User: The target is a DUF6968 domain-containing protein from Lysobacter.

Target sequence: MWLAERRLRRVAADGSVATVRVRIGQPRTHRDDCVCAVELDSGSGPASRHEIHGVDAWQAIVLAMGFARAMLQAQLRQGHRLLWPDDDEPYALDDLFPSAK

Starting minibinder sequence: SNLSVEEKFKLLKKLAEEGKTARDRNLAREIANKLGEKEEHKEKAVEIVKKALKEGKASVSYAAQLVANFAPDAAYEIVKEN

A model of the two together, with the target as the first chain:
């Protein structure tokens, strides 16, 4: 079950456009810890799925969002632009992940 | 806590290769992040983690998580290559 989803348009330097989808799963107990899934779908290949382990649900969510942010940040560092799906306003990672600092 | 830089590298290697619990993984991330605070140590921290991955001792997701905060390009490369 997904707790949250974020959709963005990615525009490469050559002008190609793809939909990027990031999903954060509902934390679940797994043995002695909690697991929160992150799904990263760039629309140009297989989605990747990562299980983030935390000592509790809170930490698992925090780490999962931090990982999602890092993956989006890497795309920006490669020269890609990330835009909101419905307009050309740039997606501001630092504004949307303020607790990641 | 008061480990030398070299002791931090050794512990990072051990935890990247053998860490199983969330607490082990948290300690690994903490140590990696501390090393990643200084540019002069980032490359070696990334190489330790990539080597654990290459040797099959760390999963793709774990390796990417260990370096994501201070080296997002390296974390993305780890995910993209696998």
């Amino acid at each position: 079950m997904w707790l949250a989803e974020r959709r963005l348009r990615r525009v490469a330097a050559d002008g190609s456009v793809a939909t990027v989808r990031v999903r954060i799963g509902q934390p679940r107990t797994h043995r002695d810890d909690c697991v929160c899934a992150v799904e990263l779908d760039s629309g140009s290949g297989p989605a990747s799925r990562h299980e983030i382990h935390g000592v509790d649900a809170w930490q698992a969510i925090v780490l999962a969002m931090g990982f999602a942010r890092a993956m989006l940040q890497a795309q920006l560092r490669q020269g890609h632009r990330l835009l909101w799906p419905d307009d050309d306003e740039p997606y501001a990672l630092d504004d949307l992940f303020p607790s990641a600092k | 806590s008061n480990l030398s830089v070299e002791e931090k590298f050794k512990l990072l290697k051990k935890l990247a290769e053998e860490g199983k619990t969330a607490r082990d993984r948290n300690l690994a991330r903490e140590i990696a992040n501390k090393l990643g605070e200084k540019e002069e140590h980032k490359e070696k921290a990334v190489e330790i983690v990539k080597k654990a991955l290459k040797e099959g001792k760390a999963s793709v997701s774990y390796a990417a998580q260990l370096v994501a905060n201070f080296a997002p390009d390296a974390a993305y490369e780890i995910v993209k290559e696998n």

Every structure and outcome here reflects a computed view of the interface, not a laboratory measurement.

How do the binder mutations Ala22→Tyr and Gln65→Leu alter recognition of the target?

Reply: Predicted recognition worsens sharply. Binder Ala22 sits against target Asp33, Gly54 and Val55, and binder Gln65 against target Ile52 and Phe67, but the variant has no reliable pose. Tyrosine may be too bulky for alanine's place, though either mutation could be responsible. The starting design remains the current lead.

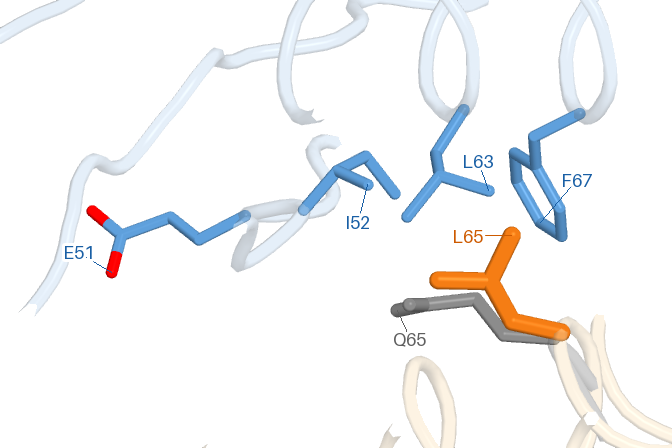
Gln65→Leu is overlaid on the earlier pose, with the old side chain gray, the new one orange, and target Glu51, Ile52, Leu63 and Phe67 blue. Each close-up shows one of several predicted models, with close polar atoms joined by dashes; a bond that most other predictions lack is treated as absent in the text.

User: Does the Ala68→Tyr variant lose affinity?

Reply: Yes, predicted affinity falls. Alanine touches target Phe67, and tyrosine also reaches target Gly66 and Ala70. However, binder Ser61 loses its hydrogen bond to target His50, and binder Pro72 leaves target Ala70 and Gln73. The rigid ring may gain its contacts by displacing its neighbours.

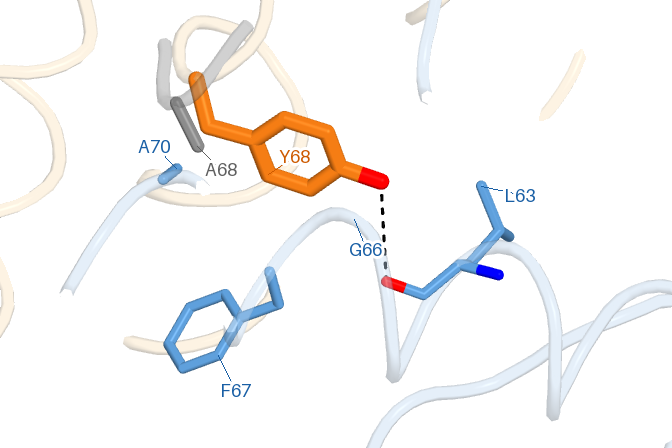
Ala68→Tyr is shown beside target Leu63, Gly66, Phe67 and Ala70.

User: Would Ser61→Asn, Ala64→Ile and Asp73→Glu make a stronger or weaker candidate?

Reply: Much weaker, the predictions suggest. The original residues respectively hydrogen-bond to target His50, touch target Phe67 and form a salt bridge with target Arg77. The variant cannot be placed with confidence. Every replacement is larger, so crowding is plausible, but no single mutation is isolated.

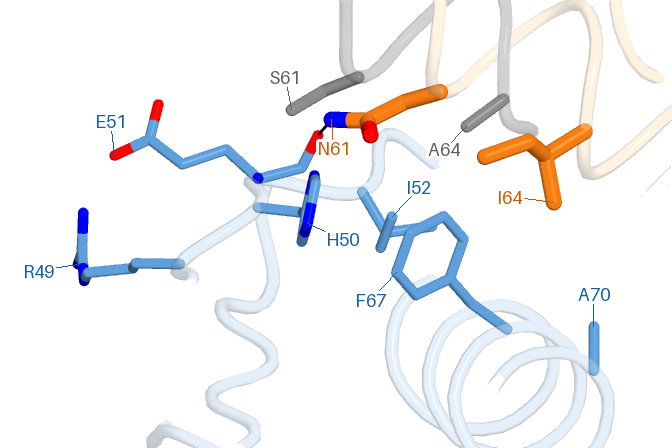
Ser61→Asn and Ala64→Ile appear near target His50, Ile52 and Phe67.

User: Is Ala75→Gly bad news for binding?

Reply: It is predicted to be neither good nor bad. Both residues only graze target Met71, so the methyl group probably contributes little. Binder Ala22 gains contact with target His53, while binder Pro72 loses target Ala70. The current lead stays.

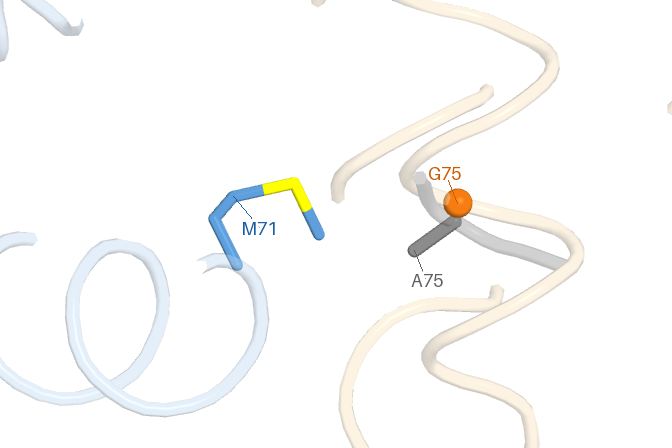
Ala75→Gly is shown beside target Met71.

User: How does Gln65→Ala alter recognition?

Reply: Modelled recognition becomes far worse. Glutamine lies against target Ile52 and Phe67, and with alanine no dependable pose emerges. Although its tip is polar, glutamine has methylene groups that can cover hydrophobic surface. This single mutation suggests that the position needs reach to span the target's strand and helix.

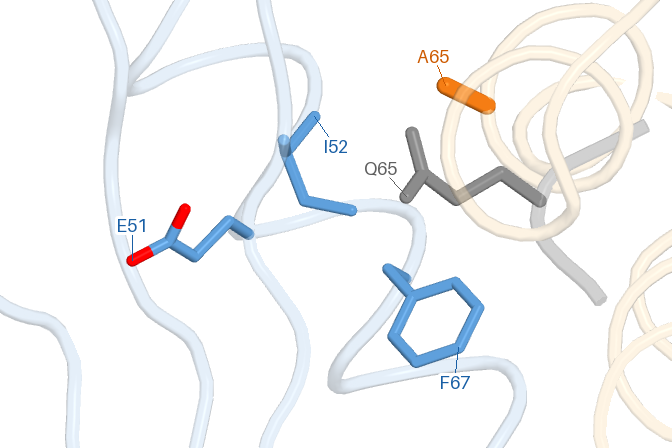
Gln65→Ala appears with target Glu51, Ile52 and Phe67.

User: Does the variant with Arg29→Val, Ala75→Gln and Tyr76→His lose affinity?

Reply: Yes, it is predicted to. In the current lead, binder Arg29 touches target Leu63, binder Ala75 grazes target Met71, and binder Tyr76 covers target Met71, Ala74, Gln75 and Gln78. The variant's placement is uncertain. Valine and histidine may cover less of this helix, or glutamine may crowd it.

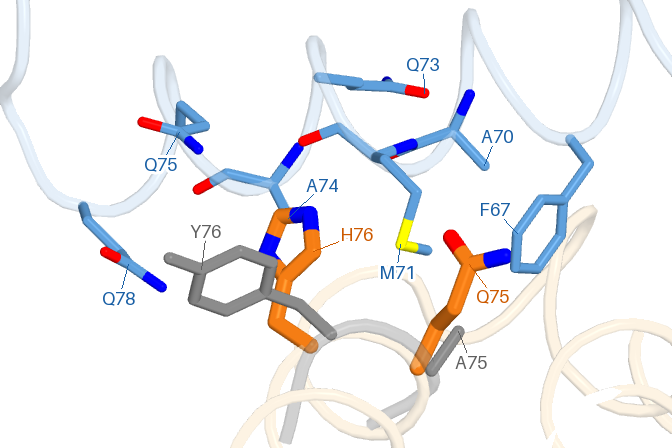
Tyr76→His and Ala75→Gln are overlaid on the earlier pose near target Met71, Ala74, Gln75 and Gln78.

User: Would Arg29→Ala with Pro72→Ile be a stronger or weaker candidate?

Reply: Far weaker, by prediction. The arginine rests on target Leu63 and the proline on target Ala70 and Gln73, whereas the variant finds no convincing pose. Losing arginine's long carbon chain could matter, as could losing proline's backbone constraint.

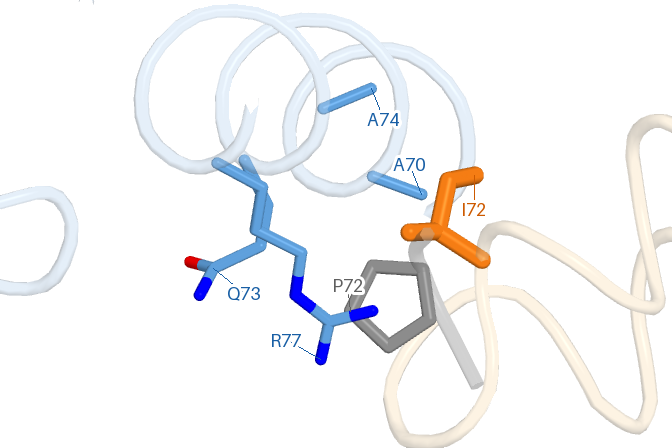
Pro72→Ile is shown with target Ala70, Gln73, Ala74 and Arg77.

User: Are Ala22→Ser, Ser61→Thr and Gln65→Asn bad news for binding?

Reply: Yes, very bad news for predicted binding. The original residues meet the target around Gly54, His50 and Ile52 respectively, and the new ones cannot be reliably located. Shortening binder residue 65 echoes the alanine result, although the other mutations may contribute.

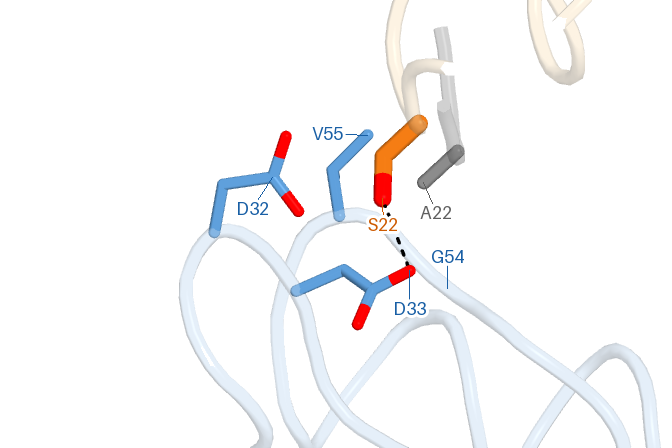
Ala22→Ser appears beside target Asp32, Asp33, Gly54 and Val55.

User: How do Leu27→Lys, Ala68→Gln and Tyr76→Lys alter recognition?

Reply: Recognition is predicted to worsen. Binder Leu27 has no consistent target contact, but the alanine touches target Phe67 and the tyrosine covers the area around target Met71. No trustworthy pose remains. Polar or charged replacements may suit that hydrophobic surface poorly, though their effects cannot be separated.

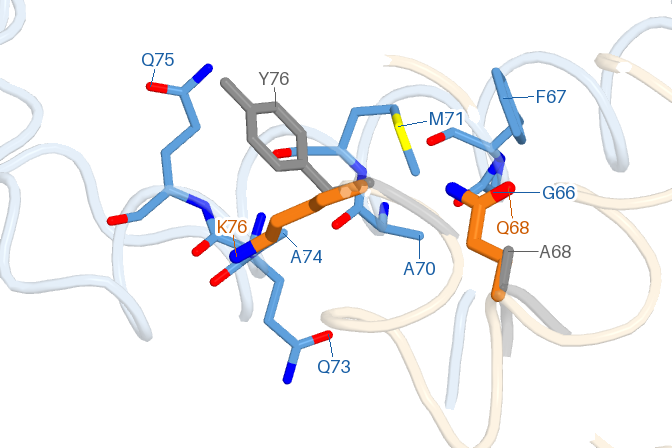
Tyr76→Lys and Ala68→Gln are overlaid on the earlier pose near target Phe67, Ala70, Met71 and Ala74.

User: Does the variant with Arg29→Lys and Pro72→Ala lose affinity?

Reply: Yes, computed affinity drops. The original contacts with target Leu63, Ala70 and Gln73 give way to an uncertain pose. Keeping a positive charge at binder position 29 is not enough in this pairing, but the missing proline could equally be the cause.

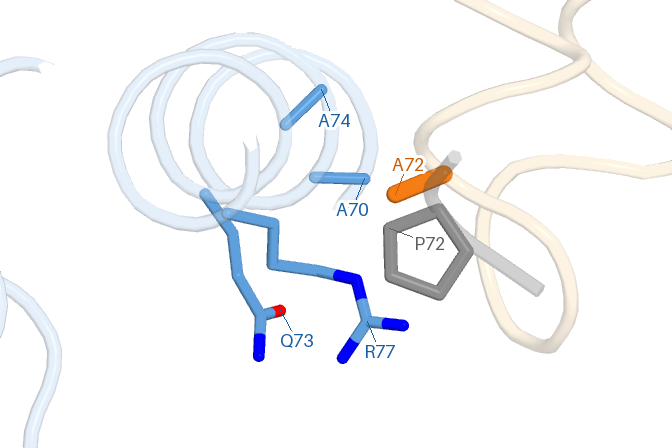
Pro72→Ala is shown with target Ala70, Gln73, Ala74 and Arg77.

User: Would Ala68→Met make a stronger or weaker candidate?

Reply: Neither; it is predicted to be about equivalent, so the current lead stays. Like tyrosine, methionine adds target Gly66 and Ala70 to the contact with target Phe67. Binder Ser61 switches its hydrogen bond from target His50 to the backbone of target Glu51. Binder Ala64 and Gln65 leave target Phe67, while binder Val79 reaches it. A flexible chain may fit more easily than a ring, with gains and losses cancelling.

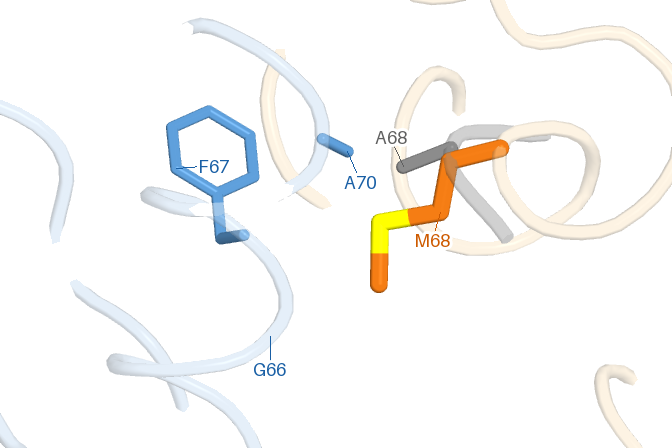
Ala68→Met appears beside target Gly66, Phe67 and Ala70.

User: Is Tyr76→Phe with Lys80→Glu bad news for binding?

Reply: No, it is good news for predicted binding, and this variant becomes the current lead. Phenylalanine keeps tyrosine's contacts with target Met71, Ala74, Gln75 and Gln78. The lysine has no steady partner, and glutamate only brushes target Ser42. Binder Ala22 gains target His53, while binder Pro72 loses target Gln73. These small changes do not explain the improvement or show which mutation supplies it.

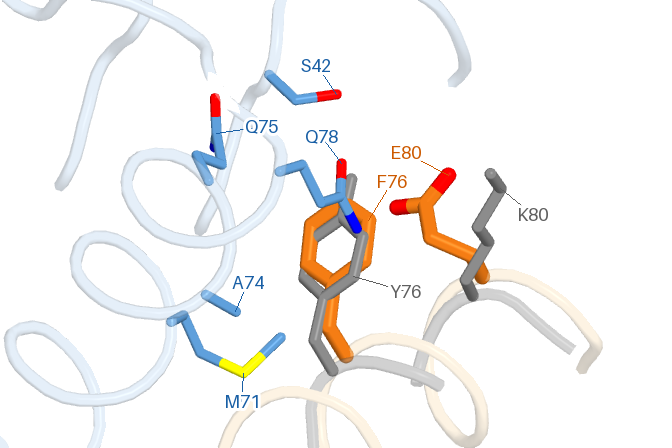
Tyr76→Phe and Lys80→Glu are shown with target Ser42, Met71, Ala74, Gln75 and Gln78.

User: How do Arg25→Leu, Phe76→Arg and Val79→Ala alter recognition?

Reply: Predicted recognition deteriorates greatly. In the current lead, binder Arg25 touches target His53, binder Phe76 lies along the target helix, and binder Val79 meets target His50 and Met71. The variant has no dependable placement. Swapping a ring for a charge while shrinking its neighbour may strip away hydrophobic packing, though Arg25→Leu could also matter.

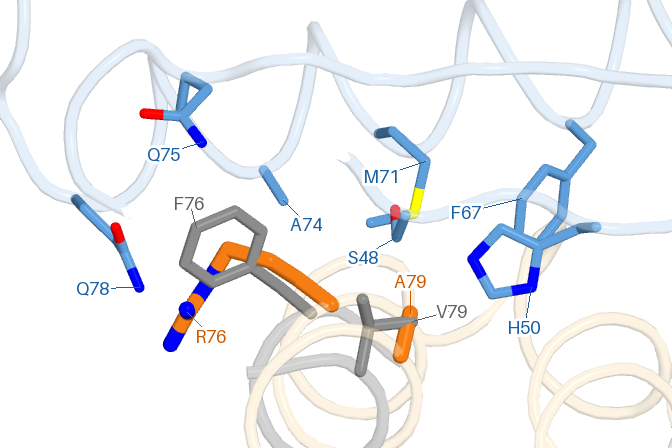
Phe76→Arg and Val79→Ala appear near target His50, Phe67, Met71 and Ala74.

User: Does the variant with Arg25→His, Gln65→Met and Val79→Ile lose affinity?

Reply: No, it gains predicted affinity and becomes the current lead. Histidine keeps the contact with target His53. Methionine retains target Ile52 and Phe67, giving up glutamine's hydrogen bond to the backbone of target Glu51. Isoleucine meets target Phe67, Ala70 and Ala74, in place of valine's partners, target His50 and Met71.

The pose also shifts. Binder Val60 reaches target His50, and binder Phe76 reaches target Ala70. Binder Ser61 loses its hydrogen bond to target His50 but touches target Phe67, which binder Ala64 and Ala68 leave. Methionine's nonpolar reach and isoleucine's extra carbon plausibly suit this hydrophobic patch, but the credit belongs to the three mutations together.

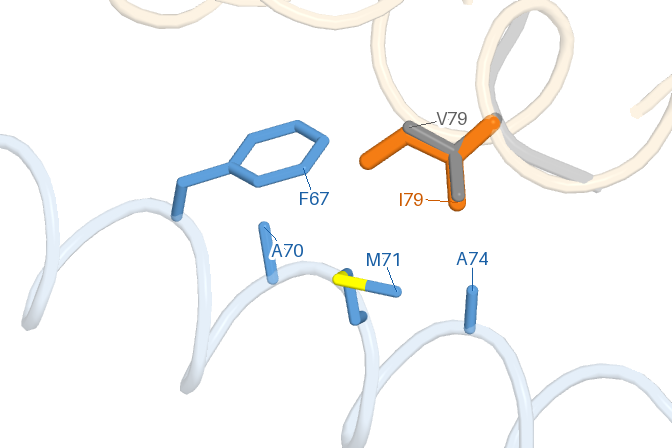
Val79→Ile is shown with the old binder overlaid on the new pose, beside target Phe67, Ala70, Met71 and Ala74.

User: Would Ala22→Leu with Asp73→Glu be a stronger or weaker candidate?

Reply: It is expected to be much weaker. Binder Ala22 nestles against target His53, Gly54 and Val55, with its backbone hydrogen-bonded to target Asp33, while binder Asp73 pairs with target Arg77. The variant lacks a credible pose. Leucine may prevent that close approach, or the longer glutamate may misplace the salt bridge.

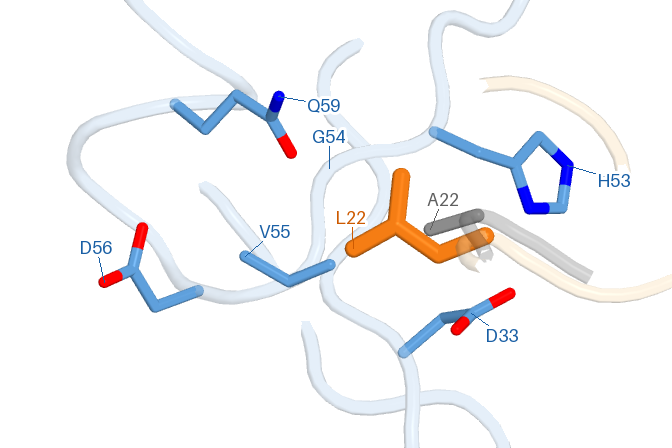
Ala22→Leu is overlaid on the earlier pose near target Asp33, His53, Gly54 and Val55.

User: Is Phe76→Tyr bad news for binding?

Reply: No, the prediction is good news, making this variant the current lead. Both rings touch target Ala70, Gln73 and Arg77, and binder Ile79 now adds target Met71. This restores the starting residue, but in a shifted pose, where its hydroxyl may suit the polar neighbours even though no new hydrogen bond appears. It also cautions against crediting phenylalanine for the earlier gain alongside Lys80→Glu.

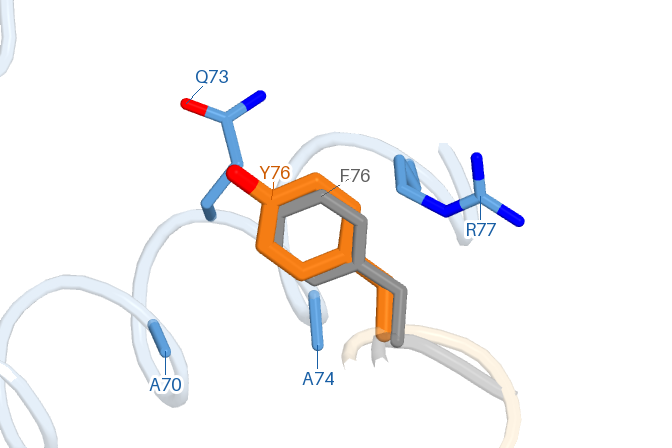
Phe76→Tyr appears beside target Ala70, Gln73, Ala74 and Arg77.

User: How do Arg29→Glu and Asp73→Ala alter recognition?

Reply: Computed recognition worsens severely. The arginine lies against target Leu63 and the aspartate pairs with target Arg77, but the variant's pose is unresolved. Alanine cannot form that salt bridge, and glutamate shortens the other side chain while reversing its charge. Either could account for the loss.

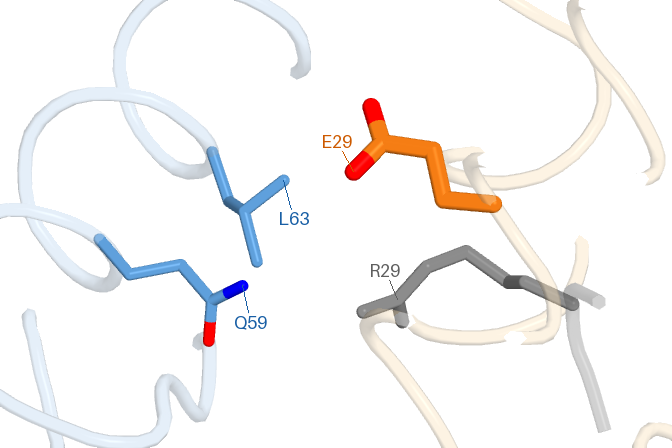
Arg29→Glu is shown with target Gln59 and Leu63.

User: Does the variant with Asn26→Glu and Ile79→Leu lose affinity?

Reply: Yes, predicted affinity falls steeply. Binder Asn26 hydrogen-bonds to target Gln59, and binder Ile79 fits against target Phe67, Ala70, Met71 and Ala74. Neither replacement can be placed confidently. Glutamate may disrupt the hydrogen bond, or leucine's different branching may spoil the fit.

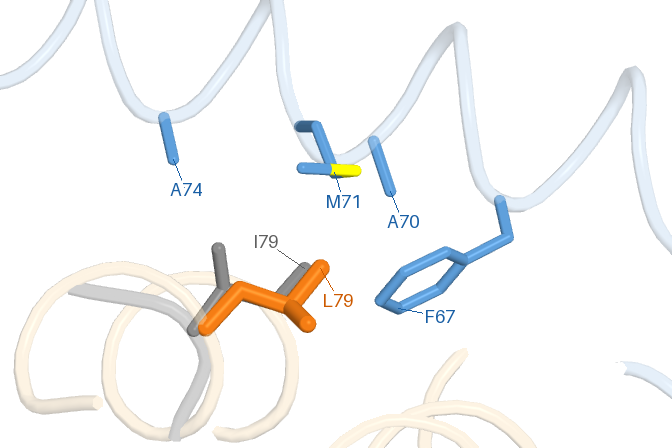
Ile79→Leu is overlaid on the earlier pose beside target Phe67, Ala70, Met71 and Ala74.

User: Which design is best overall?

Reply: It is the current lead, which carries Arg25→His, Gln65→Met, Val79→Ile and Lys80→Glu, with tyrosine restored at position 76. Its predicted binding is far better than the starting design's, and its interface is modelled with confidence.

Final sequence: SNLSVEEKFKLLKKLAEEGKTARDHNLAREIANKLGEKEEHKEKAVEIVKKALKEGKASVSYAAMLVANFAPDAAYEIIEEN

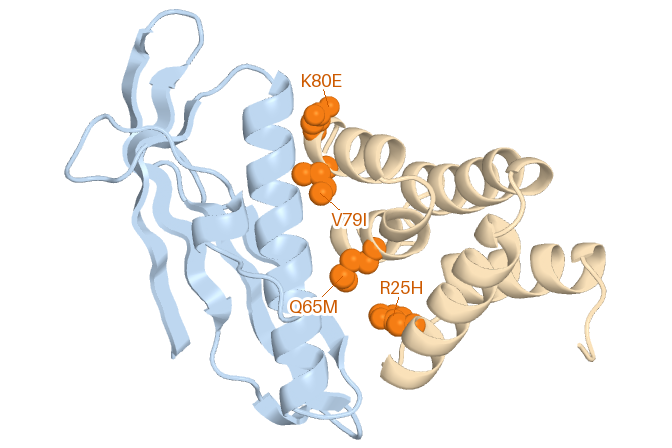
The final complex shows the target in pale blue and the binder in pale orange, with side chains that differ from the start as orange spheres.

User: What does this target want from a binder?

Reply: The predictions favor a hydrophobic centre, with a long, unbranched binder Met65 across target Ile52 and Phe67, and binder Ile79 against target Phe67, Ala70, Met71 and Ala74. Beside these they favor an aromatic residue at binder position 76, preferably tyrosine in the final pose. The acidic binder residues Asp73 and Glu80 both form salt bridges with target Arg77.

Elsewhere, the favored design keeps a small Ala22 close to target Gly54 and Val55, and places its His25 against target His53. Binder Asn26 hydrogen-bonds to target Gln59, binder Arg29 rests on target Leu63, and binder Val60 and Ser61 cover target His50.

The clearest things to avoid in the binder are trimming position 65 to alanine and, at least in the starting pose, putting tyrosine at 68. The predictions also disfavor variants that enlarge Ala22, put a positive charge at 76, or replace Arg29, Pro72 or Asp73, though those warnings come only from combined mutations.